# Substitutions in a minibinder against a peptidyl-prolyl isomerase

A phenylalanine flanked by glutamines marks one strand of the target, a peptidyl-prolyl cis-trans isomerase. The starting minibinder, 63 residues long, lies along this strand and extends a loop toward another hydrophobic patch. All structures and binding effects here are computed rather than measured, and may be mistaken.

Target: MTTIAKDTAVKFNYTLKDDEGNILDQSPEGQPLAYLHGHSNIIPGLEQQLEGKSAGERVNAVVEPADGYGEYQEQAVQHVPRDNFQGVEDIQPGMQFQSEAGGQVMLVTVTAVSDKEVTVDANHPLAGKRLTFDVEIQEVRAATEDELNHGHVHGAGGVEH

Starting binder: GEKFEYVNSYEAKHKKALRRYFIIEKPDGKYSIETLPGGKEEDLTKEELEEFMRENEIEIIRR

Structure prediction before any mutation:
């Protein structure tokens, strides 16, 4: 039985919950997620906990923020004059804007608006969250050369992981 | 000061499950889509995004 290791193609079903028990995400029935192990296709905390497992196993993977979407960073929240925003007249919470800082393109989300300033947040929406995945491993196989060359699996029911 | 340019963003989900997707239309007309527990596709044309959504049974739920 093939175990999950670098360069294996893995299919798994999962339910993702936060610490309050809310279901944040779930694989569709009959459409397990597929990914290429050892290529950062899924968050590191989940990838690490699937290492060595085989098809048919269930894994309860608790992922701390550092190995998920990152710690929440207060410094990623900025208060910016309204004049610095372009492309929309009526700025509302939930709108997203793109900026460049230090040669990097950065996406921010508006969290508050006042008469003179807009508060934006560059944290991932799941930053700072401890995540619990209930996983059922469906398939583990050696990746094909094409999959290794492209860095993702084929026919996986969607998103490259 | 630093400039911020509006981007169109969309929330989407799988038609039959709670899998969520976050879609950004970038200023250059290309798209990105991010899902959980990982993975992000970038620099998709509109046609590539539409095909990805069809293949994965994804529908837009908000603008």
């Amino acid at each position: 039985m093939t175990t999950i290791a670098k360069d294996t193609a893995v299919k798994f079903n999962y339910t993702l919950k936060d610490d309050e028990g809310n279901i944040l995400d779930q694989s569709p029935e009959g459409q397990p997620l597929a990914y290429l192990h050892g290529h950062s296709n899924i968050i590191p905390g989940l990838e690490q906990q699937l290492e060595g497992k085989s098809a048919g196993e269930r894994v309860n993977a608790v992922v701390e923020p550092a190995d998920g979407y990152g710690e929440y960073q207060e410094q990623a929240v900025q208060h910016v004059p309204r004049d610095n925003f372009q492309g929309v007249e009526d700025i509302q919470p939930g709108m997203q804007f793109q900026s460049e800082a230090g040669g990097q393109v950065m996406l921010v989300t508006v969290t508050a608006v006042s008469d003179k300033e807009v508060t934006v947040d560059a944290n991932h929406p799941l930053a700072g969250k401890r995540l619990t995945f209930d996983v059922e491993i469906q398939e583990v196989r050696a990746a094909t050369e094409d999959e290794l060359n492209h860095g993702h699996v084929h026919g996986a029911g969607g998103v490259e992981h | 000061g630093e400039k911020f340019e509006y981007v169109n963003s969309y929330e989407a989900k799988h038609k039959k499950a709670l899998r969520r997707y976050f879609i950004i239309e970038k200023p250059d007309g290309k798209y990105s889509i991010e899902t959980l527990p990982g993975g992000k596709e970038e620099d998709l044309t509109k046609e590539e995004l539409e095909e990805f959504m069809r293949e994965n049974e994804i529908e837009i739920i908000r603008r």

Substitutions are always in the binder. Each design is built on, and compared with, the best one so far, called the template.

## p.Phe4Gln + p.Glu5Val + p.Leu18Gln

This variant, set against the template, is a weaker predicted binder. In the template, binder Phe4 nestles among target Val80, Phe85, Phe97, Val108 and Val120, while Glu5 pairs its backbone with target Gln98. The variant cannot be placed reliably, so its contacts are unknown. Polar glutamine in that hydrophobic pocket is a plausible cause.

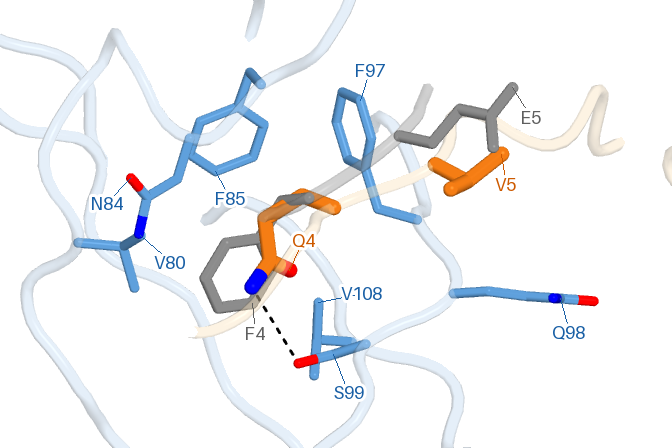
Substitutions p.Phe4Gln + p.Glu5Val near target Phe85, Phe97 and Gln98, with old side chains gray, new ones orange and target residues blue. Dashes in these pictures mark polar contacts in a single prediction; some don't hold up in repeat predictions, and the text doesn't count them.

## p.Leu18Glu + p.Pro37Leu

Should the binder carry this pair, its affinity is predicted to rise. Glu18 settles against target Ile23, which leucine only grazed. Leu37 keeps proline's contacts with target Tyr14, Leu33 and Phe133, but loses Leu46 and the backbone bond to Ile43. These contacts do not clearly explain the gain. This design becomes the template.

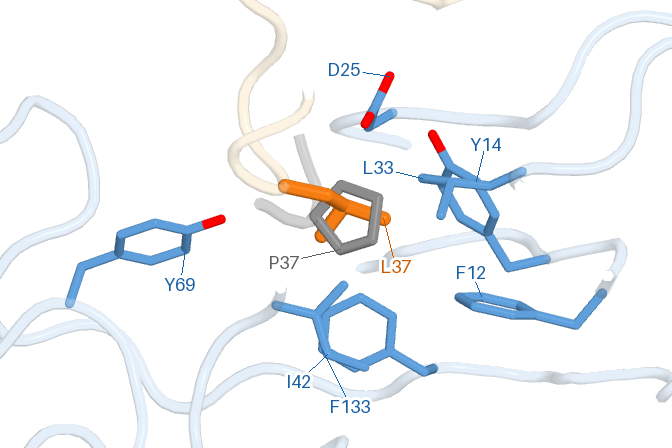
Substitution p.Pro37Leu beside target Tyr14, Leu33 and Phe133.

## p.Arg19Leu + p.Ile24Tyr

With these substitutions in place, the binder matches the template in the model. Position 19 trades target Pro28 for Gly157, and Tyr24 adds target Gln96 to its Leu107 contact. The changes may be minor or may cancel, and neither is kept.

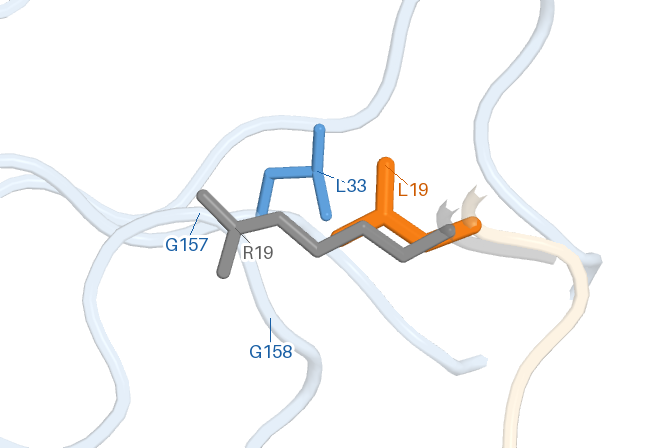
Substitution p.Arg19Leu near target Leu33 and Gly157, with the old binder laid onto the new pose.

## p.Ser9Thr + p.Leu37Lys + p.Asn56Thr

Set against the template, this variant is expected to bind more weakly. Thr9 preserves the hydrogen bond to target Gln96, and position 56 hardly participates. Lys37 gains a backbone bond to target Tyr69 but loses Phe133; its charge probably suits this aromatic patch poorly.

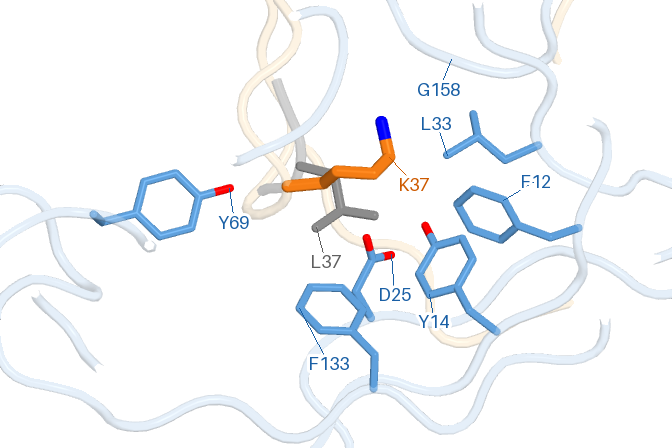
Substitution p.Leu37Lys among target Tyr14, Tyr69 and Phe133.

## p.Ile24Tyr + p.Lys26Trp + p.Phe52Tyr

Should the binder carry all three, its computed affinity rises. Lys26 had no lasting contact, whereas Trp26 lays its broad ring against target Gln98 and Leu107. Tyr24 stays on target Leu107, and Tyr52 makes no persistent contact. Tryptophan is the likeliest contributor, though it is not tested alone. All three enter the template.

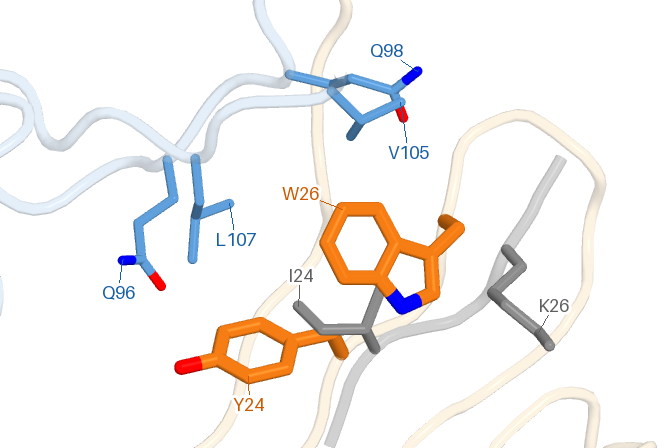
Substitutions p.Ile24Tyr + p.Lys26Trp beside target Gln98 and Leu107.

## p.Glu5Gly + p.Tyr24Gln

With this pair in place, the binder is predicted to underperform the template. Gly5 keeps the backbone bond to target Gln98 and removes a like charge near target Glu100, but glycine may loosen the strand; binder Tyr6 loses target Val88. Gln24 still meets target Leu107, with a more polar side chain.

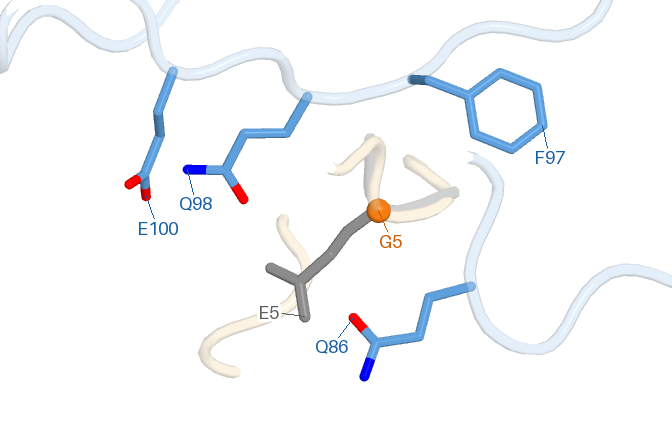
Substitution p.Glu5Gly near target Gln98 and Glu100.

## p.Glu2Asn + p.Glu5Gln + p.Tyr24Ile

This variant is a weaker predicted binder than the template. Asn2 loses the hydrogen bond to target Ser99 and the contact with Ala101, and binder Phe4 loses its backbone bond to target Gln86. Ile24 retains target Leu107. Any relief from neutralizing position 5 beside target Glu100 appears insufficient.

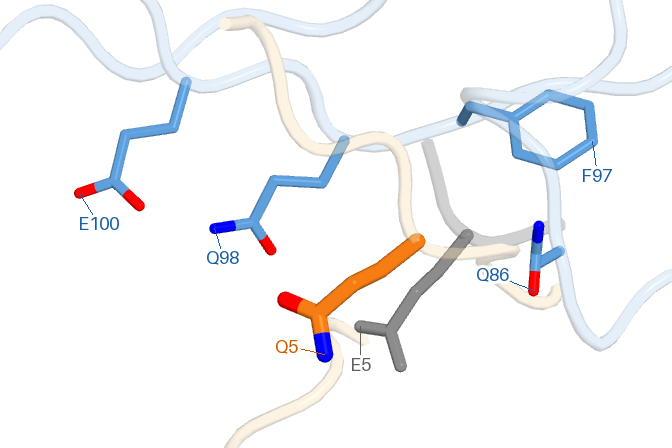
Substitution p.Glu5Gln near target Gln98 and Glu100.

## p.Lys3Arg + p.Tyr6Glu + p.Glu18Ala

Should the binder carry these substitutions, its affinity is expected to fall. Arg3 hydrogen-bonds to target Gln86, but Ala18 gives up target Ile23 and Gln26. Glu6 loses tyrosine's hold on target Gln86, Gly87 and Val88, and leaves a probably unfavorable charge against Met95 and Phe97.

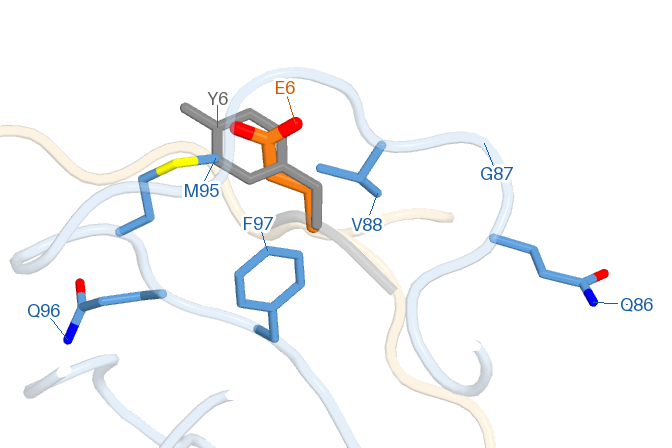
Substitution p.Tyr6Glu among target Val88, Met95 and Phe97.

## p.Glu2Lys + p.Val7Arg + p.Arg19Asn

With these in place, the binder falls far short of the template in the prediction, and no dependable pose emerges. In the template, Glu2 bonds to target Ser99, Val7 rests on target Phe97 and Leu107, and Arg19 lies against target Pro28. Arginine may be too large and charged for valine's place, but the cause is unresolved.

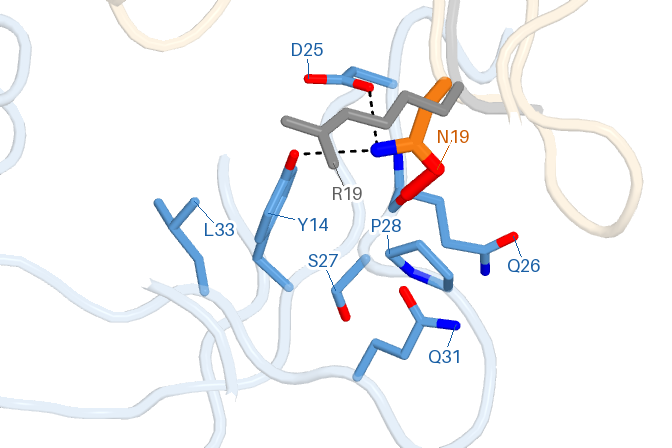
Substitution p.Arg19Asn near target Gln26, Pro28 and Leu33.

## p.Glu2Ile + p.Glu18Leu + p.Trp26Tyr

Compared with the template, this variant is a weaker binder in the model. Ile2 has no side-chain group to bond with target Ser99, and Leu18 loses the backbone bond to target Gln26. The smaller ring of Tyr26 misses target Leu107 and only brushes Gln98. Each loss could contribute.

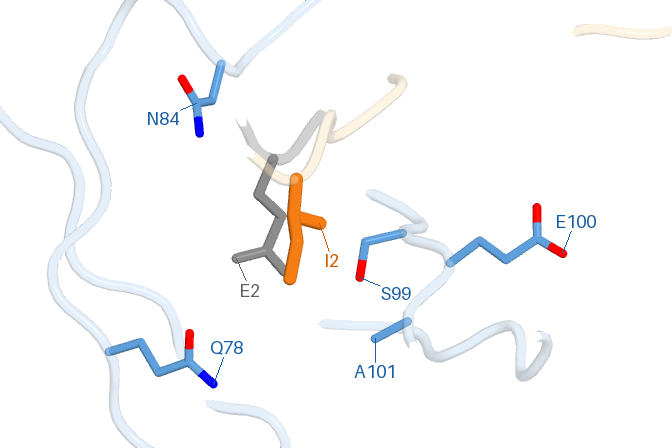
Substitution p.Glu2Ile near target Ser99 and Ala101.

## p.Glu5Arg + p.Glu18Asn + p.Gly39Met

Should the binder carry this set, its predicted affinity rises. Arg5 replaces the like-charge pairing at target Glu100 with a salt bridge. Met39, where glycine made no stable contact, covers target Leu33, Tyr35 and Ile42 and pairs its backbone with Asn41. Binder Leu37 gains target Phe12 and a backbone bond to Ile43, while Asn18 makes little contact. Charge pairing and added hydrophobic burial may both help. This design becomes the template.

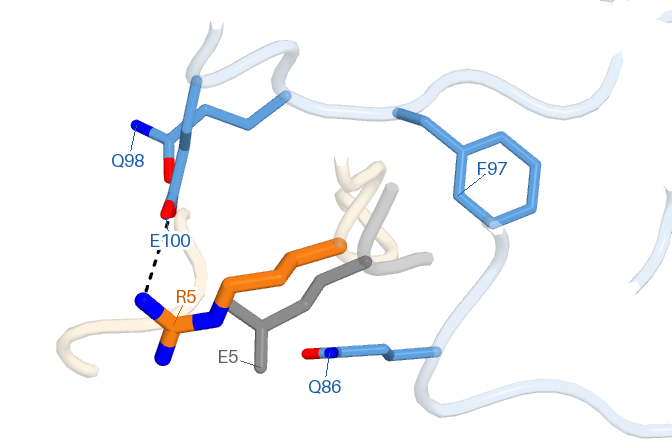
Substitution p.Glu5Arg beside target Gln98 and Glu100.

## p.Glu2Asp + p.Ser9His

With this pair in place, the binder is expected to underperform the template. His9 maintains the bond to target Gln96. Asp2 keeps the charge but, apparently too short, loses target Ser99 and Ala101. The salt bridge from binder Arg5 to target Glu100 also disappears.

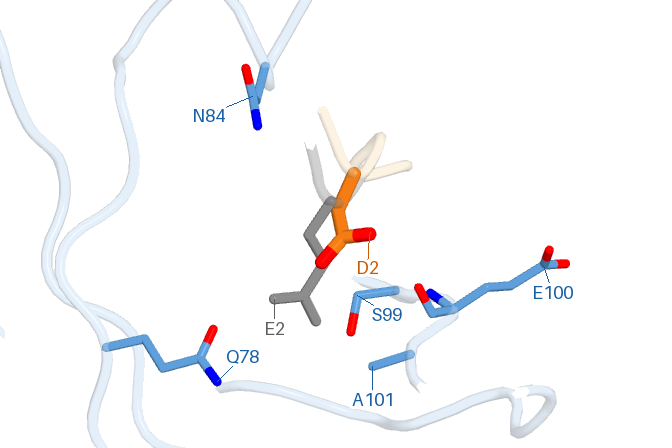
Substitution p.Glu2Asp near target Ser99, Glu100 and Ala101.

## p.Glu2Lys + p.Leu36Thr + p.Leu37Val

This variant, set against the template, is a far weaker predicted binder. Lys2 bonds to target Gln78 instead of Ser99. Thr36 bonds to target Asp25 and meets Leu126 but leaves Leu16 and Leu24, and Val37 exchanges target Phe12 for Ile42. The shorter loop side chains probably fill their hydrophobic patch less well.

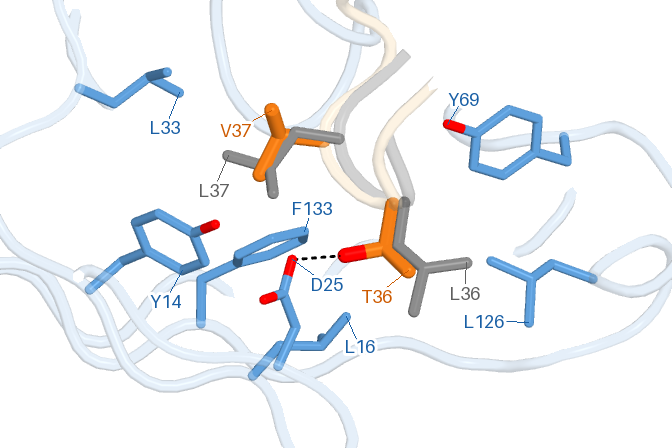
Substitutions p.Leu36Thr + p.Leu37Val near target Leu16, Asp25 and Phe133.

## p.Ser9Tyr + p.Ala17Gly + p.Pro27Arg

Should the binder carry these changes, its affinity is predicted to fall sharply. Tyr9 touches target Gln96 without serine's hydrogen bond, Gly17 nearly loses target Pro28, and Arg27 nearly loses target Gln98. Adding glycine and removing proline may also make the binder's loops more flexible.

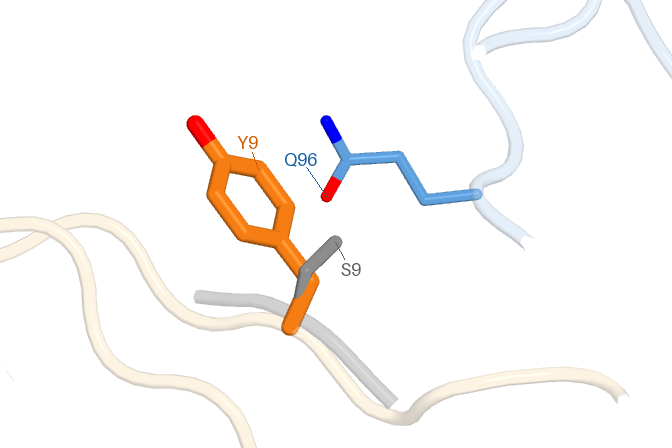
Substitution p.Ser9Tyr beside target Gln96.

## p.Lys3Arg + p.Tyr6Leu

With both in place, the binder matches the template in predicted affinity. Arg3 gains a backbone bond to target Glu100. Leu6 retains target Phe97 but loses Gln86, Val88 and Met95. Position 6 may tolerate a smaller hydrophobic residue, or the changes may offset each other. The template stays.

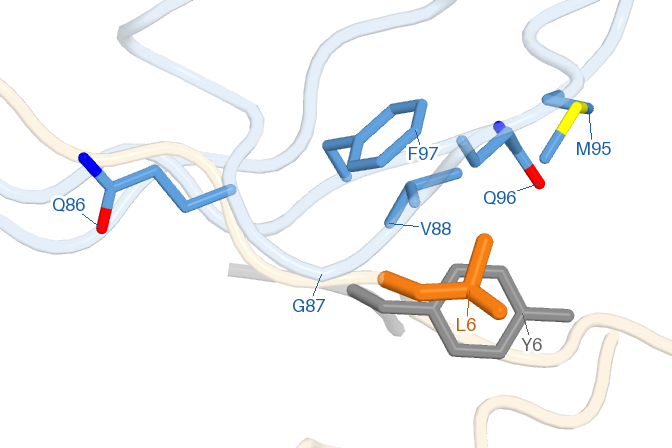
Substitution p.Tyr6Leu near target Val88, Met95 and Phe97.

## p.Phe4His + p.Val7Ala + p.Thr35Asp

Against the template, this variant is modelled as a far weaker binder. His4 loses the pocket around target Phe85 and Phe97, along with the backbone bonds to Asn84 and Gln86. Ala7 keeps only target Gln98, and position 35 remains marginal. The smaller, more polar ring and the shortened neighbor on this stretch probably undermine the strand pairing together.

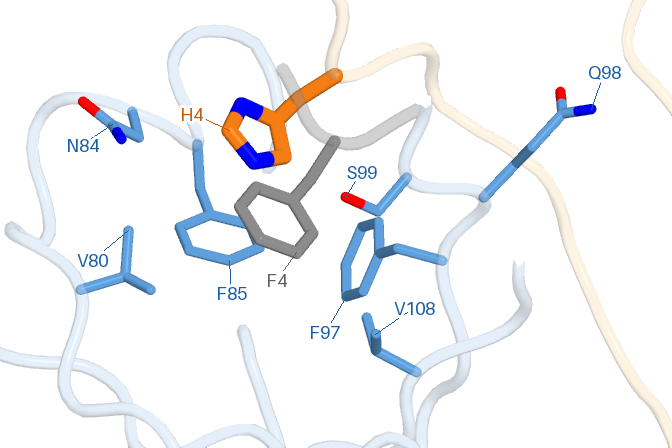
Substitution p.Phe4His near target Val80, Phe85, Phe97 and Val108.

## p.Glu2Ala + p.Leu36Phe + p.Leu37Val

Should the binder carry this combination, its computed affinity falls. Phe36 preserves leucine's contacts and adds target Leu126. However, Ala2 loses target Ser99 and Ala101, and Val37 again trades target Phe12 for Ile42. These losses could mask any benefit from the ring.

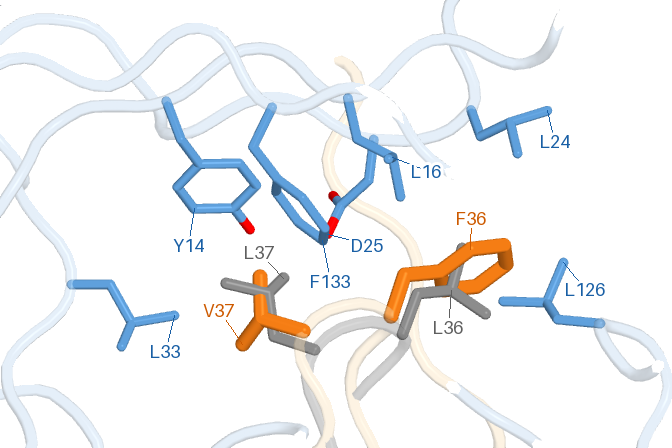
Substitutions p.Leu36Phe + p.Leu37Val among target Leu16, Leu126 and Phe133.

## p.Asn18Arg + p.Leu36Gln + p.Met39Phe

With these in place, the binder is predicted to underperform the template. Arg18 stays peripheral, and polar Gln36 abandons target Leu16, Leu24 and Asp25. Phe39 holds target Asn41 but loses Leu33, Tyr35 and Ile42, which flexible methionine may fit more easily. The binder's salt bridge to target Glu100 is also lost.

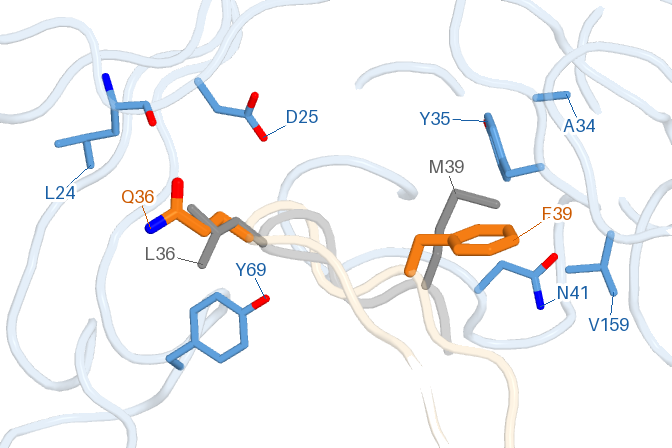
Substitutions p.Leu36Gln + p.Met39Phe near target Leu24, Tyr35 and Asn41.

## p.Glu2Arg + p.Tyr6Phe + p.Arg19Ile

This variant, set against the template, is an equivalent binder by prediction. Arg2 keeps the bond to target Ser99 and adds Gln78, suggesting that reaching the serine matters more than charge. Phe6 retains target Met95 and Phe97 but loses Gln86 and Val88, and Ile19 exchanges target Pro28 for Ser27. The template stays.

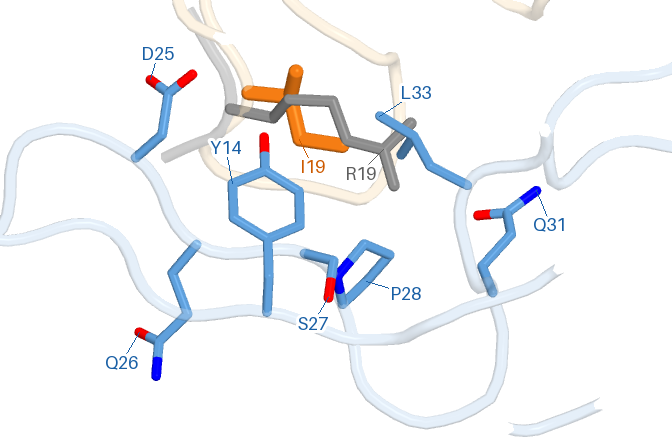
Substitution p.Arg19Ile near target Ser27, Pro28 and Leu33.

## The final binder and what the target favors

The best design carries p.Glu5Arg + p.Leu18Asn + p.Ile24Tyr + p.Lys26Trp + p.Pro37Leu + p.Gly39Met + p.Phe52Tyr. It is predicted to bind far better than the starting binder, with a confidently modelled interface.

Final binder: GEKFRYVNSYEAKHKKANRRYFIYEWPDGKYSIETLLGMKEEDLTKEELEEYMRENEIEIIRR

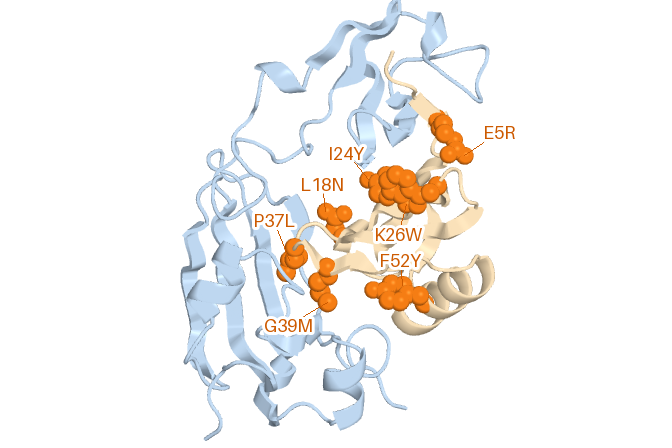
The whole final complex, with the target pale blue, the binder pale orange and side chains that differ from the start as orange spheres.

Because the substitutions come in groups, individual preferences remain inferences. Along the binder's first strand, the predictions favor Phe4 in the pocket at target Phe85 and Phe97, an uncharged hydrophobic residue at position 6, and Val7 against target Phe97 and Leu107. They also favor a long polar side chain at position 2 that reaches target Ser99, and Arg5 opposite target Glu100. Binder Trp26 covers target Gln98 and Leu107.

At the other patch, the predictions favor binder Leu36 against target Leu16 and Leu24, Leu37 against target Phe12, Tyr14 and Phe133, and Met39 against target Leu33, Tyr35 and Ile42. They disfavor polar or charged replacements at binder positions 4, 6, 7, 36 and 37, shorter side chains at 7, 36 and 37, and changes at position 2 that give up the bond to target Ser99.